# Fitting a helical minibinder to a NIPSNAP domain

The starting design is a 79-residue helical minibinder, modelled with its third helix lying against a NIPSNAP domain-containing protein from Lactobacillaceae. All structures and outcomes here come from computer prediction, and none has been checked by experiment.

Target sequence: MKQLRIYTLKDQAAAHEYLENHWTKHLVSLPKFGIHVEKVFGENNPSGNCRVFALVSSSQDNLHELNAKYMQSDAFKDDMQGFDMTKIVSVEDVDLFPGENISNLF

Starting design: MSVIEIVERLREVNDLSDEEVESLLRALLAHIEAGGLSAAEIRKIKNNIMKIYYLVGELKDEELREALFKRLEEVATSQ

This is the structural model for those sequences.
């Protein structure tokens, strides 16, 4: 199962802080919950809201439940320590199907 | 207080006391347990789920914390 996670931050500075200081911690914690992180990207938008994108996967069909278990854990609380959560405007999850034929061309 | 107002207050305010946060989370739990949440209410919770889980994890009342974790997981995994 694959999923695109979308974190909308108040501005570019908040997105950089979240990516550099907190996503590095998520990279350590998420695999312990069976969630593989394939890639993480920051939106290049110098004005207005700025997004962080994470492509995640699991061999299990229950990514939503695995993520809920992570967010209920002490690991999540520790990973977010020191971040001003009002800087996160919204979060979204988009379930993905594989584009296997496209990847064969590139 | 509506679900939308509860979640918005939790999202936008950094200076709520522990008592205010607990009161808002108890009200949220009561709405979820009563059922009948609209699509807009569910979407508001899901869009803010990261901060809501963080605040729930800091609750000292273990019974309230576990009840919220259970109900929020049901909402977060719903269509």
């Amino acid at each position: 199962m694959k999923q695109l996670r979308i974190y909308t931050l108040k501005d570019q500075a908040a997105a950089h802080e979240y990516l550099e200081n907190h996503w590095t911690k998520h990279l350590v914690s998420l695999p312990k919950f069976g969630i593989h992180v394939e890639k993480v990207f920051g939106e290049n938008n110098p004005s207005g809201n700025c997004r962080v994108f994470a492509l995640v996967s699991s061999s299990q069909d229950n990514l939503h439940e695995l993520n809920a278990k992570y967010m209920q854990s002490d690991a999540f609380k520790d990973d977010m320590q020191g971040f001003d959560m009002t800087k996160i405007v919204s979060v979204e999850d988009v379930d993905l199907f594989p584009g296997e034929n496209i990847s064969n061309l590139f | 207080m509506s679900v939308i107002e509860i979640v918005e207050r939790l999202r936008e305010v950094n200076d709520l006391s522990d008592e205010e946060v607990e009161s808002l989370l108890r009200a949220l739990l009561a709405h979820i347990e009563a059922g009948g949440l609209s699509a807009a209410e569910i979407r508001k919770i899901k869009n803010n789920i990261m901060k809501i889980y963080y605040l729930v994890g800091e609750l000292k009342d273990e019974e309230l914390r576990e009840a919220l974790f259970k109900r929020l997981e049901e909402v977060a995994t719903s269509q």

On binder helix 3, M50 reaches into a hydrophobic patch formed by target Y7, Y18, F76, M80, I88 and V91, with binder K51, Y53 and Y54 packed around it. Helix 1 meets the target near D84 and T86, while helix 4 runs along target H64, A68 and Q72.

Each variant is built from and compared with the parent sequence, meaning the best design so far. Edits always refer to the binder.

## Helix 3 and the hydrophobic patch

Problem: Binder M50 sits in the patch, and Y54 rests on target F76, K77 and M80. What does M50Y+Y54Q do?

Solution: The variant ranks far worse, and the prediction cannot place it reliably. A rigid ring may fit badly where methionine could flex, or glutamine may cover too little hydrophobic surface.

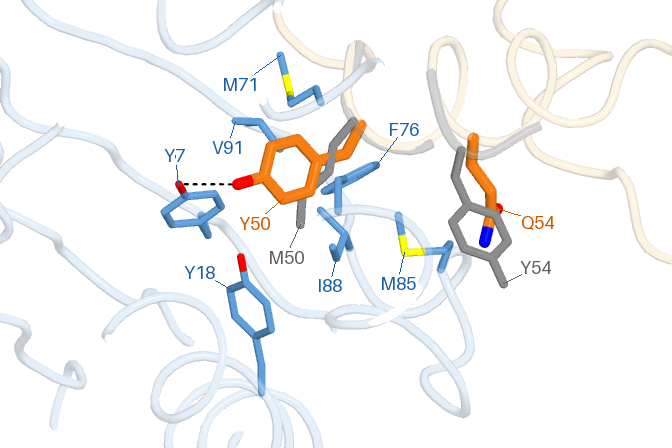
M50Y+Y54Q near target Y7, Y18, F76 and I88, with old side chains gray, new ones orange and target residues blue. These views use one predicted model apiece and draw its polar contacts as dashes; the text counts only contacts that most of the models share.

Problem: Binder R11 grazes target T86 and V89, K51 leans on target M85, and Y54 covers target F76, K77 and M80. How does R11F+K51V+Y54F fare?

Solution: It is a better predicted binder and becomes the parent sequence. F11 packs against target T86, V51 keeps target M85, and F54 meets target F76, M80 and M85. Less polar side chains plausibly suit this surface, though no single edit can take the credit.

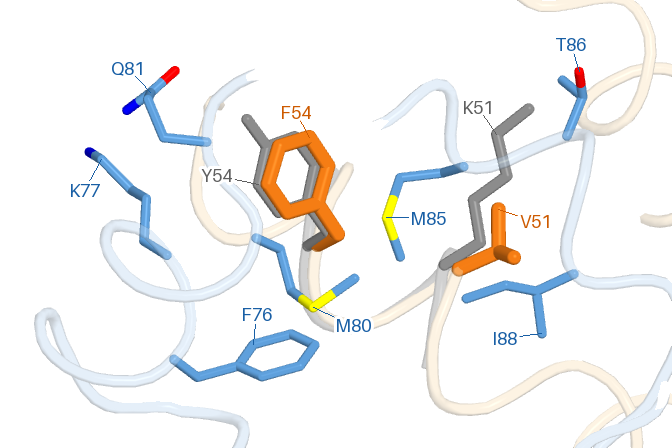
K51V+Y54F beside target F76, M80 and M85.

Problem: Binder I49 brushes target M71 and V91, while Y53 lies against target M71 and Q72. What follows from I49M+Y53F?

Solution: The pair ranks better and is carried forward. M49 only skims target M71, while F53 adds target A68 to the tyrosine's contacts. The ring may settle more easily without a hydroxyl.

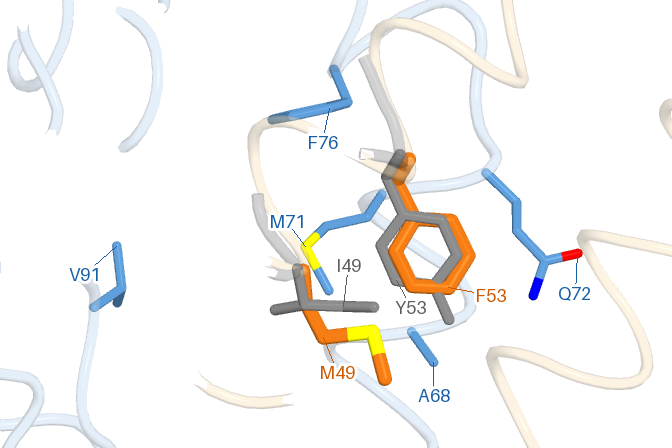
I49M+Y53F with target A68, M71, Q72 and V91.

Problem: Binder F53 now touches target A68, M71 and Q72, and binder F69 also rests on that glutamine. Where does F53Y+F69N land?

Solution: It is a far poorer predicted binder. Both new residues keep the same partners, so the contacts leave the drop unexplained.

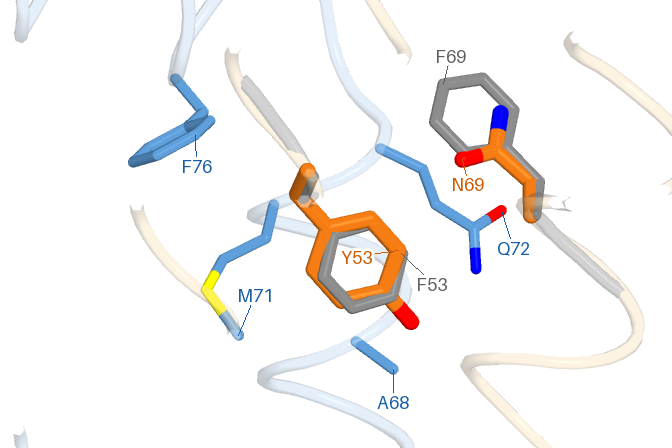
F53Y+F69N near target A68, M71 and Q72.

Problem: What does F53Y do alone, at the same site on target A68, M71 and Q72?

Solution: This variant ranks worse. Y53 keeps target M71 and Q72 but loses A68, and its hydroxyl may be costly to shield from water. The drop is smaller than the pair's, suggesting that F69N also does harm.

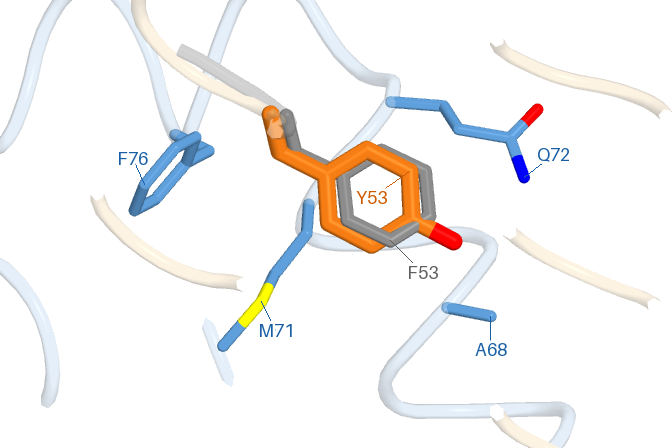
F53Y against target A68, M71 and Q72.

Problem: Binder N48 hardly reaches target V89. Does N48Y make a difference?

Solution: The ranking is about the same, and the edit is not kept. Y48 also just grazes target V89, so this position probably lies at the interface's edge.

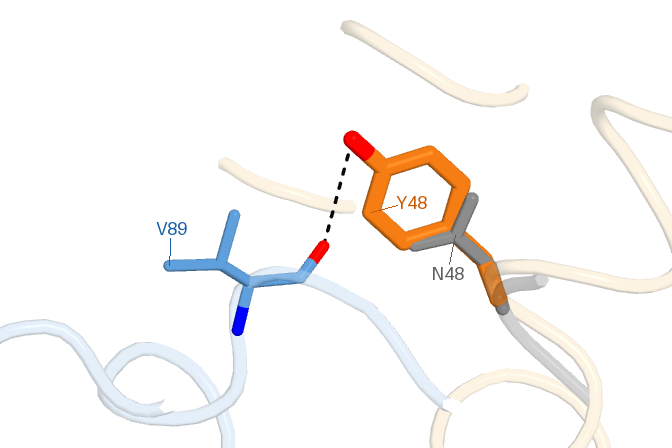
N48Y beside target V89.

Problem: Binder F54 covers target F76, M80 and M85. What happens when F54Y restores the starting residue?

Solution: Little changes, and F54 stays. Y54 touches the same residues, so either ring seems acceptable. The gain from R11F+K51V+Y54F therefore probably owes more to one or both of the other edits.

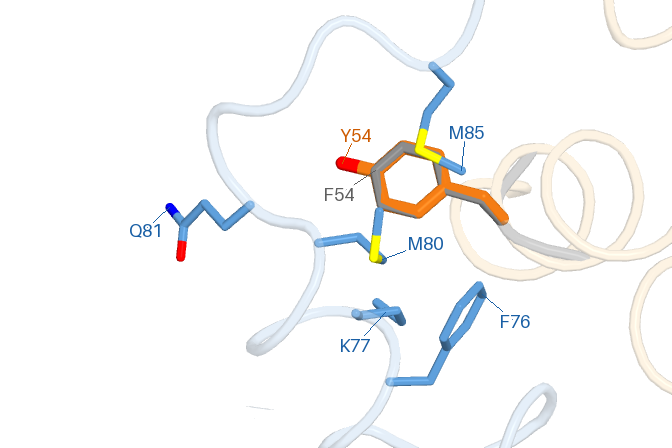
F54Y among target F76, M80 and M85.

Problem: Binder V51 contacts target M85, and F53 contacts target A68, M71 and Q72. How does V51L+F53Y compare?

Solution: It ranks about level with the parent sequence, which stands. L51 only brushes target M85, and Y53 loses target A68. Since F53Y alone ranks worse, V51L may be offsetting it.

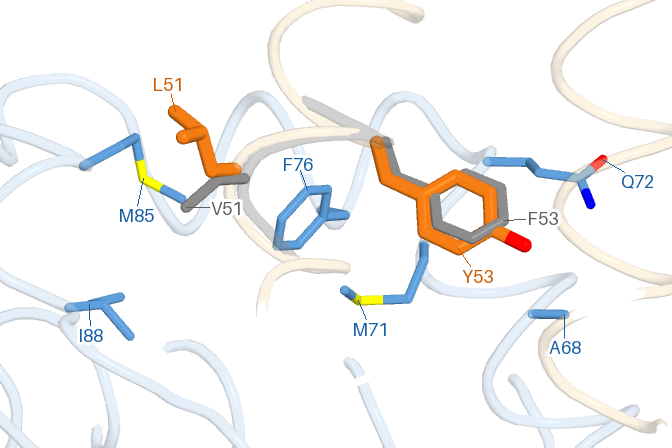
V51L+F53Y with target A68, M71, Q72 and M85.

Problem: What does V51L do by itself, replacing the valine on target M85?

Solution: The result is a better predicted binder and the new parent sequence. L51 itself makes scant contact with target M85, but binder F11, M49 and M50 gain packing on target V89, M71 and M85 respectively, while F53 loses target A68. Leucine favors helices more than valine does, which may help seat its neighbors.

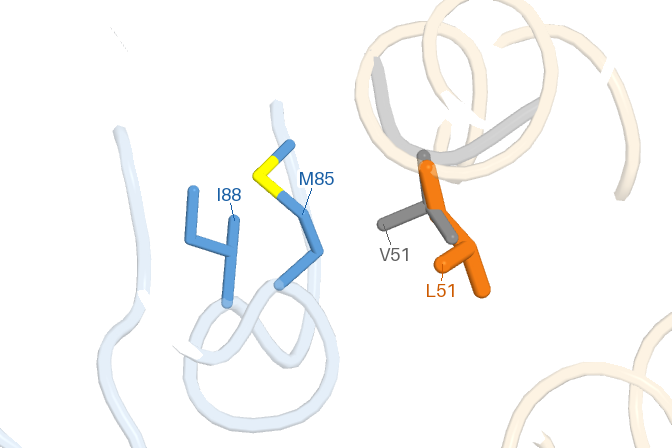
V51L near target M85 and I88.

## The target strand and the binder's flanking helices

Problem: Binder N47 shares a backbone-to-backbone hydrogen bond with V91 in a target strand. How does N47T rank?

Solution: It comes out about even and is left behind. T47 makes the same bond, probably because that bond needs no side-chain atoms.

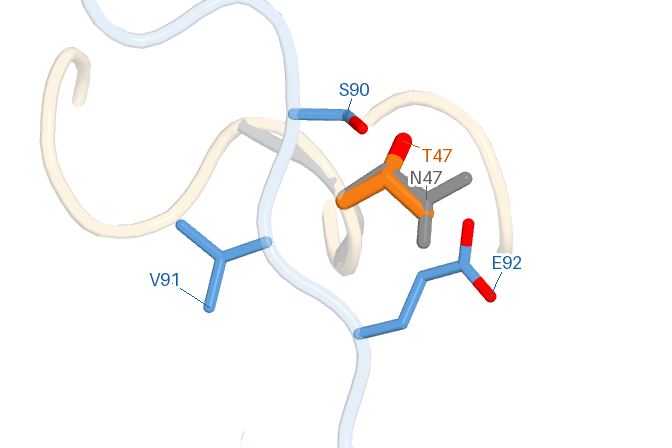
N47T alongside target S90, V91 and E92.

Problem: On binder helix 4, F69 lies against target Q72. What is the effect of F69L?

Solution: Leucine gives a poorer predicted binder, although it still touches target Q72. A flat ring may cover the glutamine better or support the binder's own fold, consistent with the suspected cost of F69N.

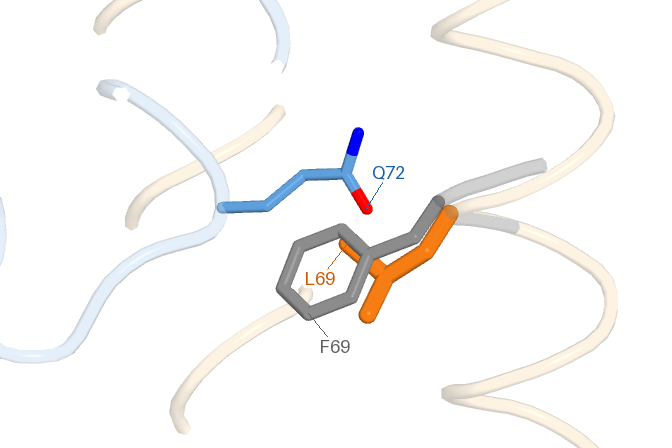
F69L next to target Q72.

Problem: Binder N14 hydrogen-bonds to target D84, F53 sits on target M71 and Q72, and E58 forms a salt bridge with target K77. What comes of N14H+F53Y+E58W?

Solution: Together they rank worse. H14 keeps the hydrogen bond, Y53 keeps its partners, and W58 trades the salt bridge for packing on target K77 and Q81. Losing the charge pair may matter, but F53Y could account for the drop by itself.

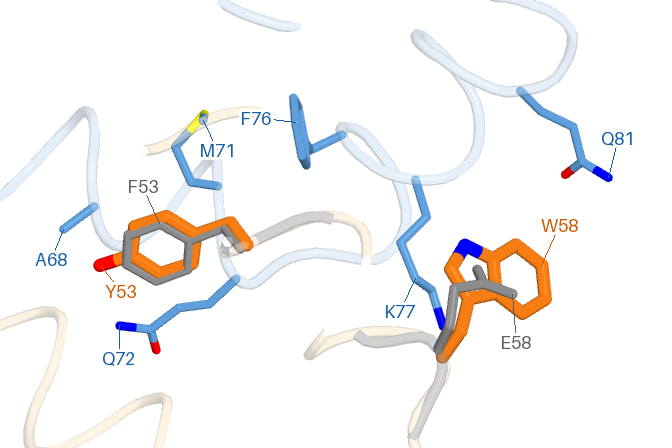
F53Y+E58W with target M71, Q72, K77 and Q81.

Problem: On binder helix 1, F11 rests against target T86 and V89. How does F11W fare?

Solution: The variant ranks worse. W11 keeps target V89 but shifts from target T86 to I88, suggesting that the larger ring cannot sit where phenylalanine does.

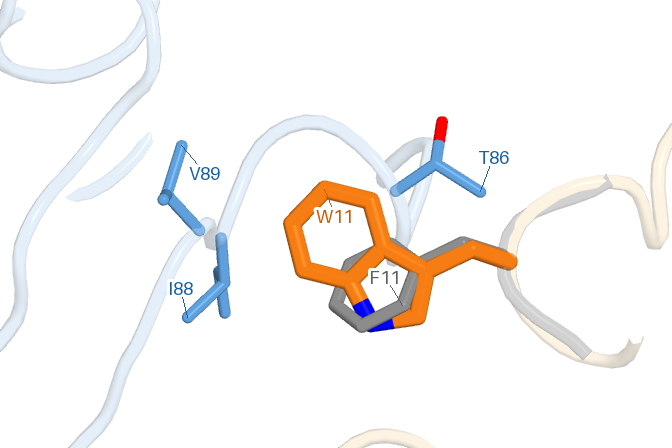
F11W beside target T86, I88 and V89.

## Around target M85 and K77

Problem: Binder L51 and G57 lightly touch target M85 and K77, respectively. What does L51G+G57Y bring?

Solution: It is a far poorer predicted binder. G51 remains marginal to target M85, while Y57 packs against target D74 and K77 and hydrogen-bonds to the aspartate. Meanwhile, binder F11 loses its packing and N14 its bond to target D84. Glycine may loosen helix 3, or the tyrosine may shift the binder.

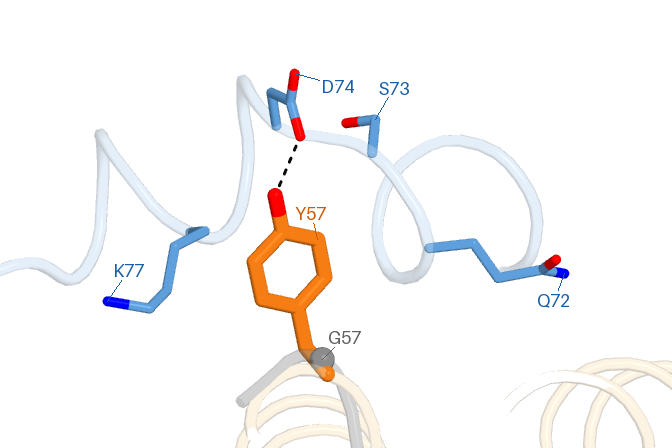
G57Y near target D74 and K77.

Problem: Binder L51 skims target M85, E58 pairs with target K77, and A76 grazes target H64 and A68. Where does L51P+E58M+A76S rank?

Solution: It ranks far worse, with no dependable placement on the target. Proline inside a helix is a likely cause because it interrupts backbone hydrogen bonding, though the other edits may contribute.

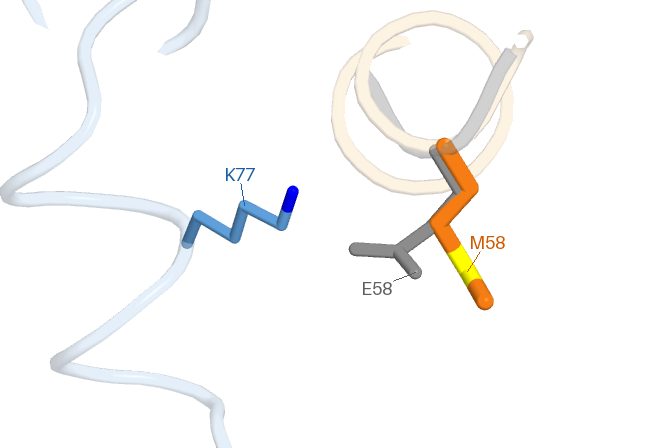
E58M beside target K77, with the variant laid onto the parent sequence's pose.

Problem: With binder L51 just reaching target M85 and F53 on target M71 and Q72, what does L51M+F53Y do?

Solution: A poorer predicted binder results. M51 packs more fully against target M85, and Y53 keeps the ring's partners. Whatever methionine contributes, it apparently does not offset F53Y.

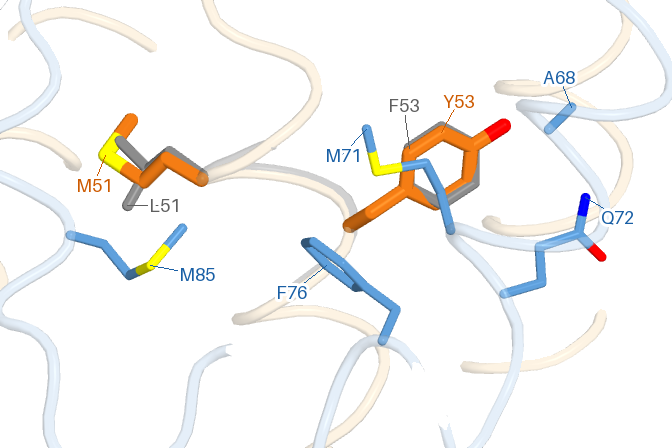
L51M+F53Y with target M71, Q72 and M85.

## Beside target S90 and V91

Problem: Binder F11 touches target T86 and V89, N47 bonds to the backbone of target V91, and F69 touches target Q72. How does F11L+N47I+F69S compare?

Solution: This combination ranks worse. L11 barely reaches target T86, I47 keeps the backbone bond and adds target S90, and S69 stays on target Q72. Removing the aromatic rings is a plausible cause, though the edits are not separated here.

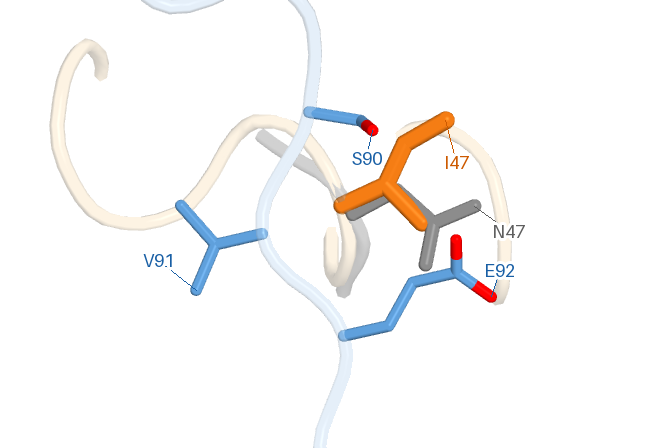
N47I alongside target S90, V91 and E92.

Problem: What happens with N47M, at the position whose backbone bonds to target V91?

Solution: The ranking hardly moves, so N47 stays. M47 preserves the bond and adds packing on target S90, which appears to be worth little.

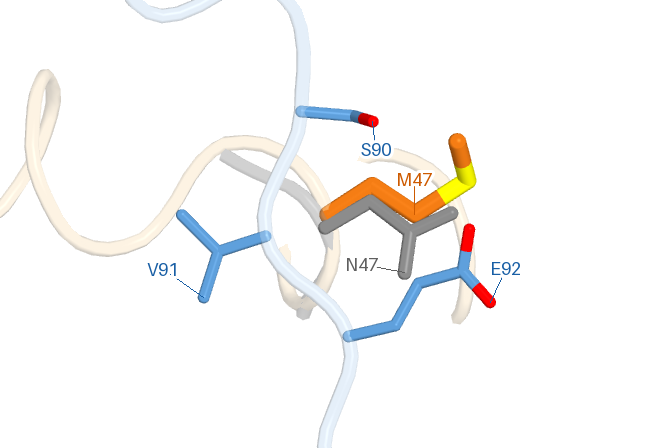
N47M alongside target S90, V91 and E92.

## The whole interface

The best design overall comes from the V51L variant and carries R11F+I49M+K51L+Y53F+Y54F relative to the start. It ranks far better than the starting design, and its interface is predicted with confidence.

Final design: MSVIEIVERLFEVNDLSDEEVESLLRALLAHIEAGGLSAAEIRKIKNNMMLIFFLVGELKDEELREALFKRLEEVATSQ

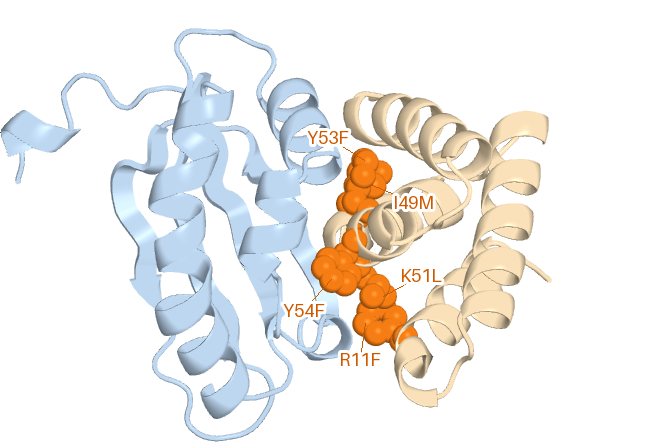
The final complex, with the target pale blue, the binder pale orange and side chains that differ from the start as orange spheres.

The predictions favor a hydrophobic face on binder helix 3. M50 occupies the target's central patch, although no variant tests it alone. Position 54 accepts phenylalanine or tyrosine, whereas position 53, against target M71 and Q72, prefers phenylalanine. At position 51, leucine outranks valine despite making less direct contact.

On the flanks, the predictions prefer phenylalanine to tryptophan at binder position 11 and to leucine at position 69. Position 47 bonds through its backbone and tolerates asparagine, threonine or methionine. The best design also has polar links from binder N14, E58 and E73 to target D84, K77 and K69, respectively.

The changes to avoid are a hydroxyl at binder position 53, a bulkier ring at 11 and loss of the ring at 69. On the less direct evidence of combined edits, the predictions also disfavor glycine or proline at 51, and tyrosine at 50 paired with glutamine at 54.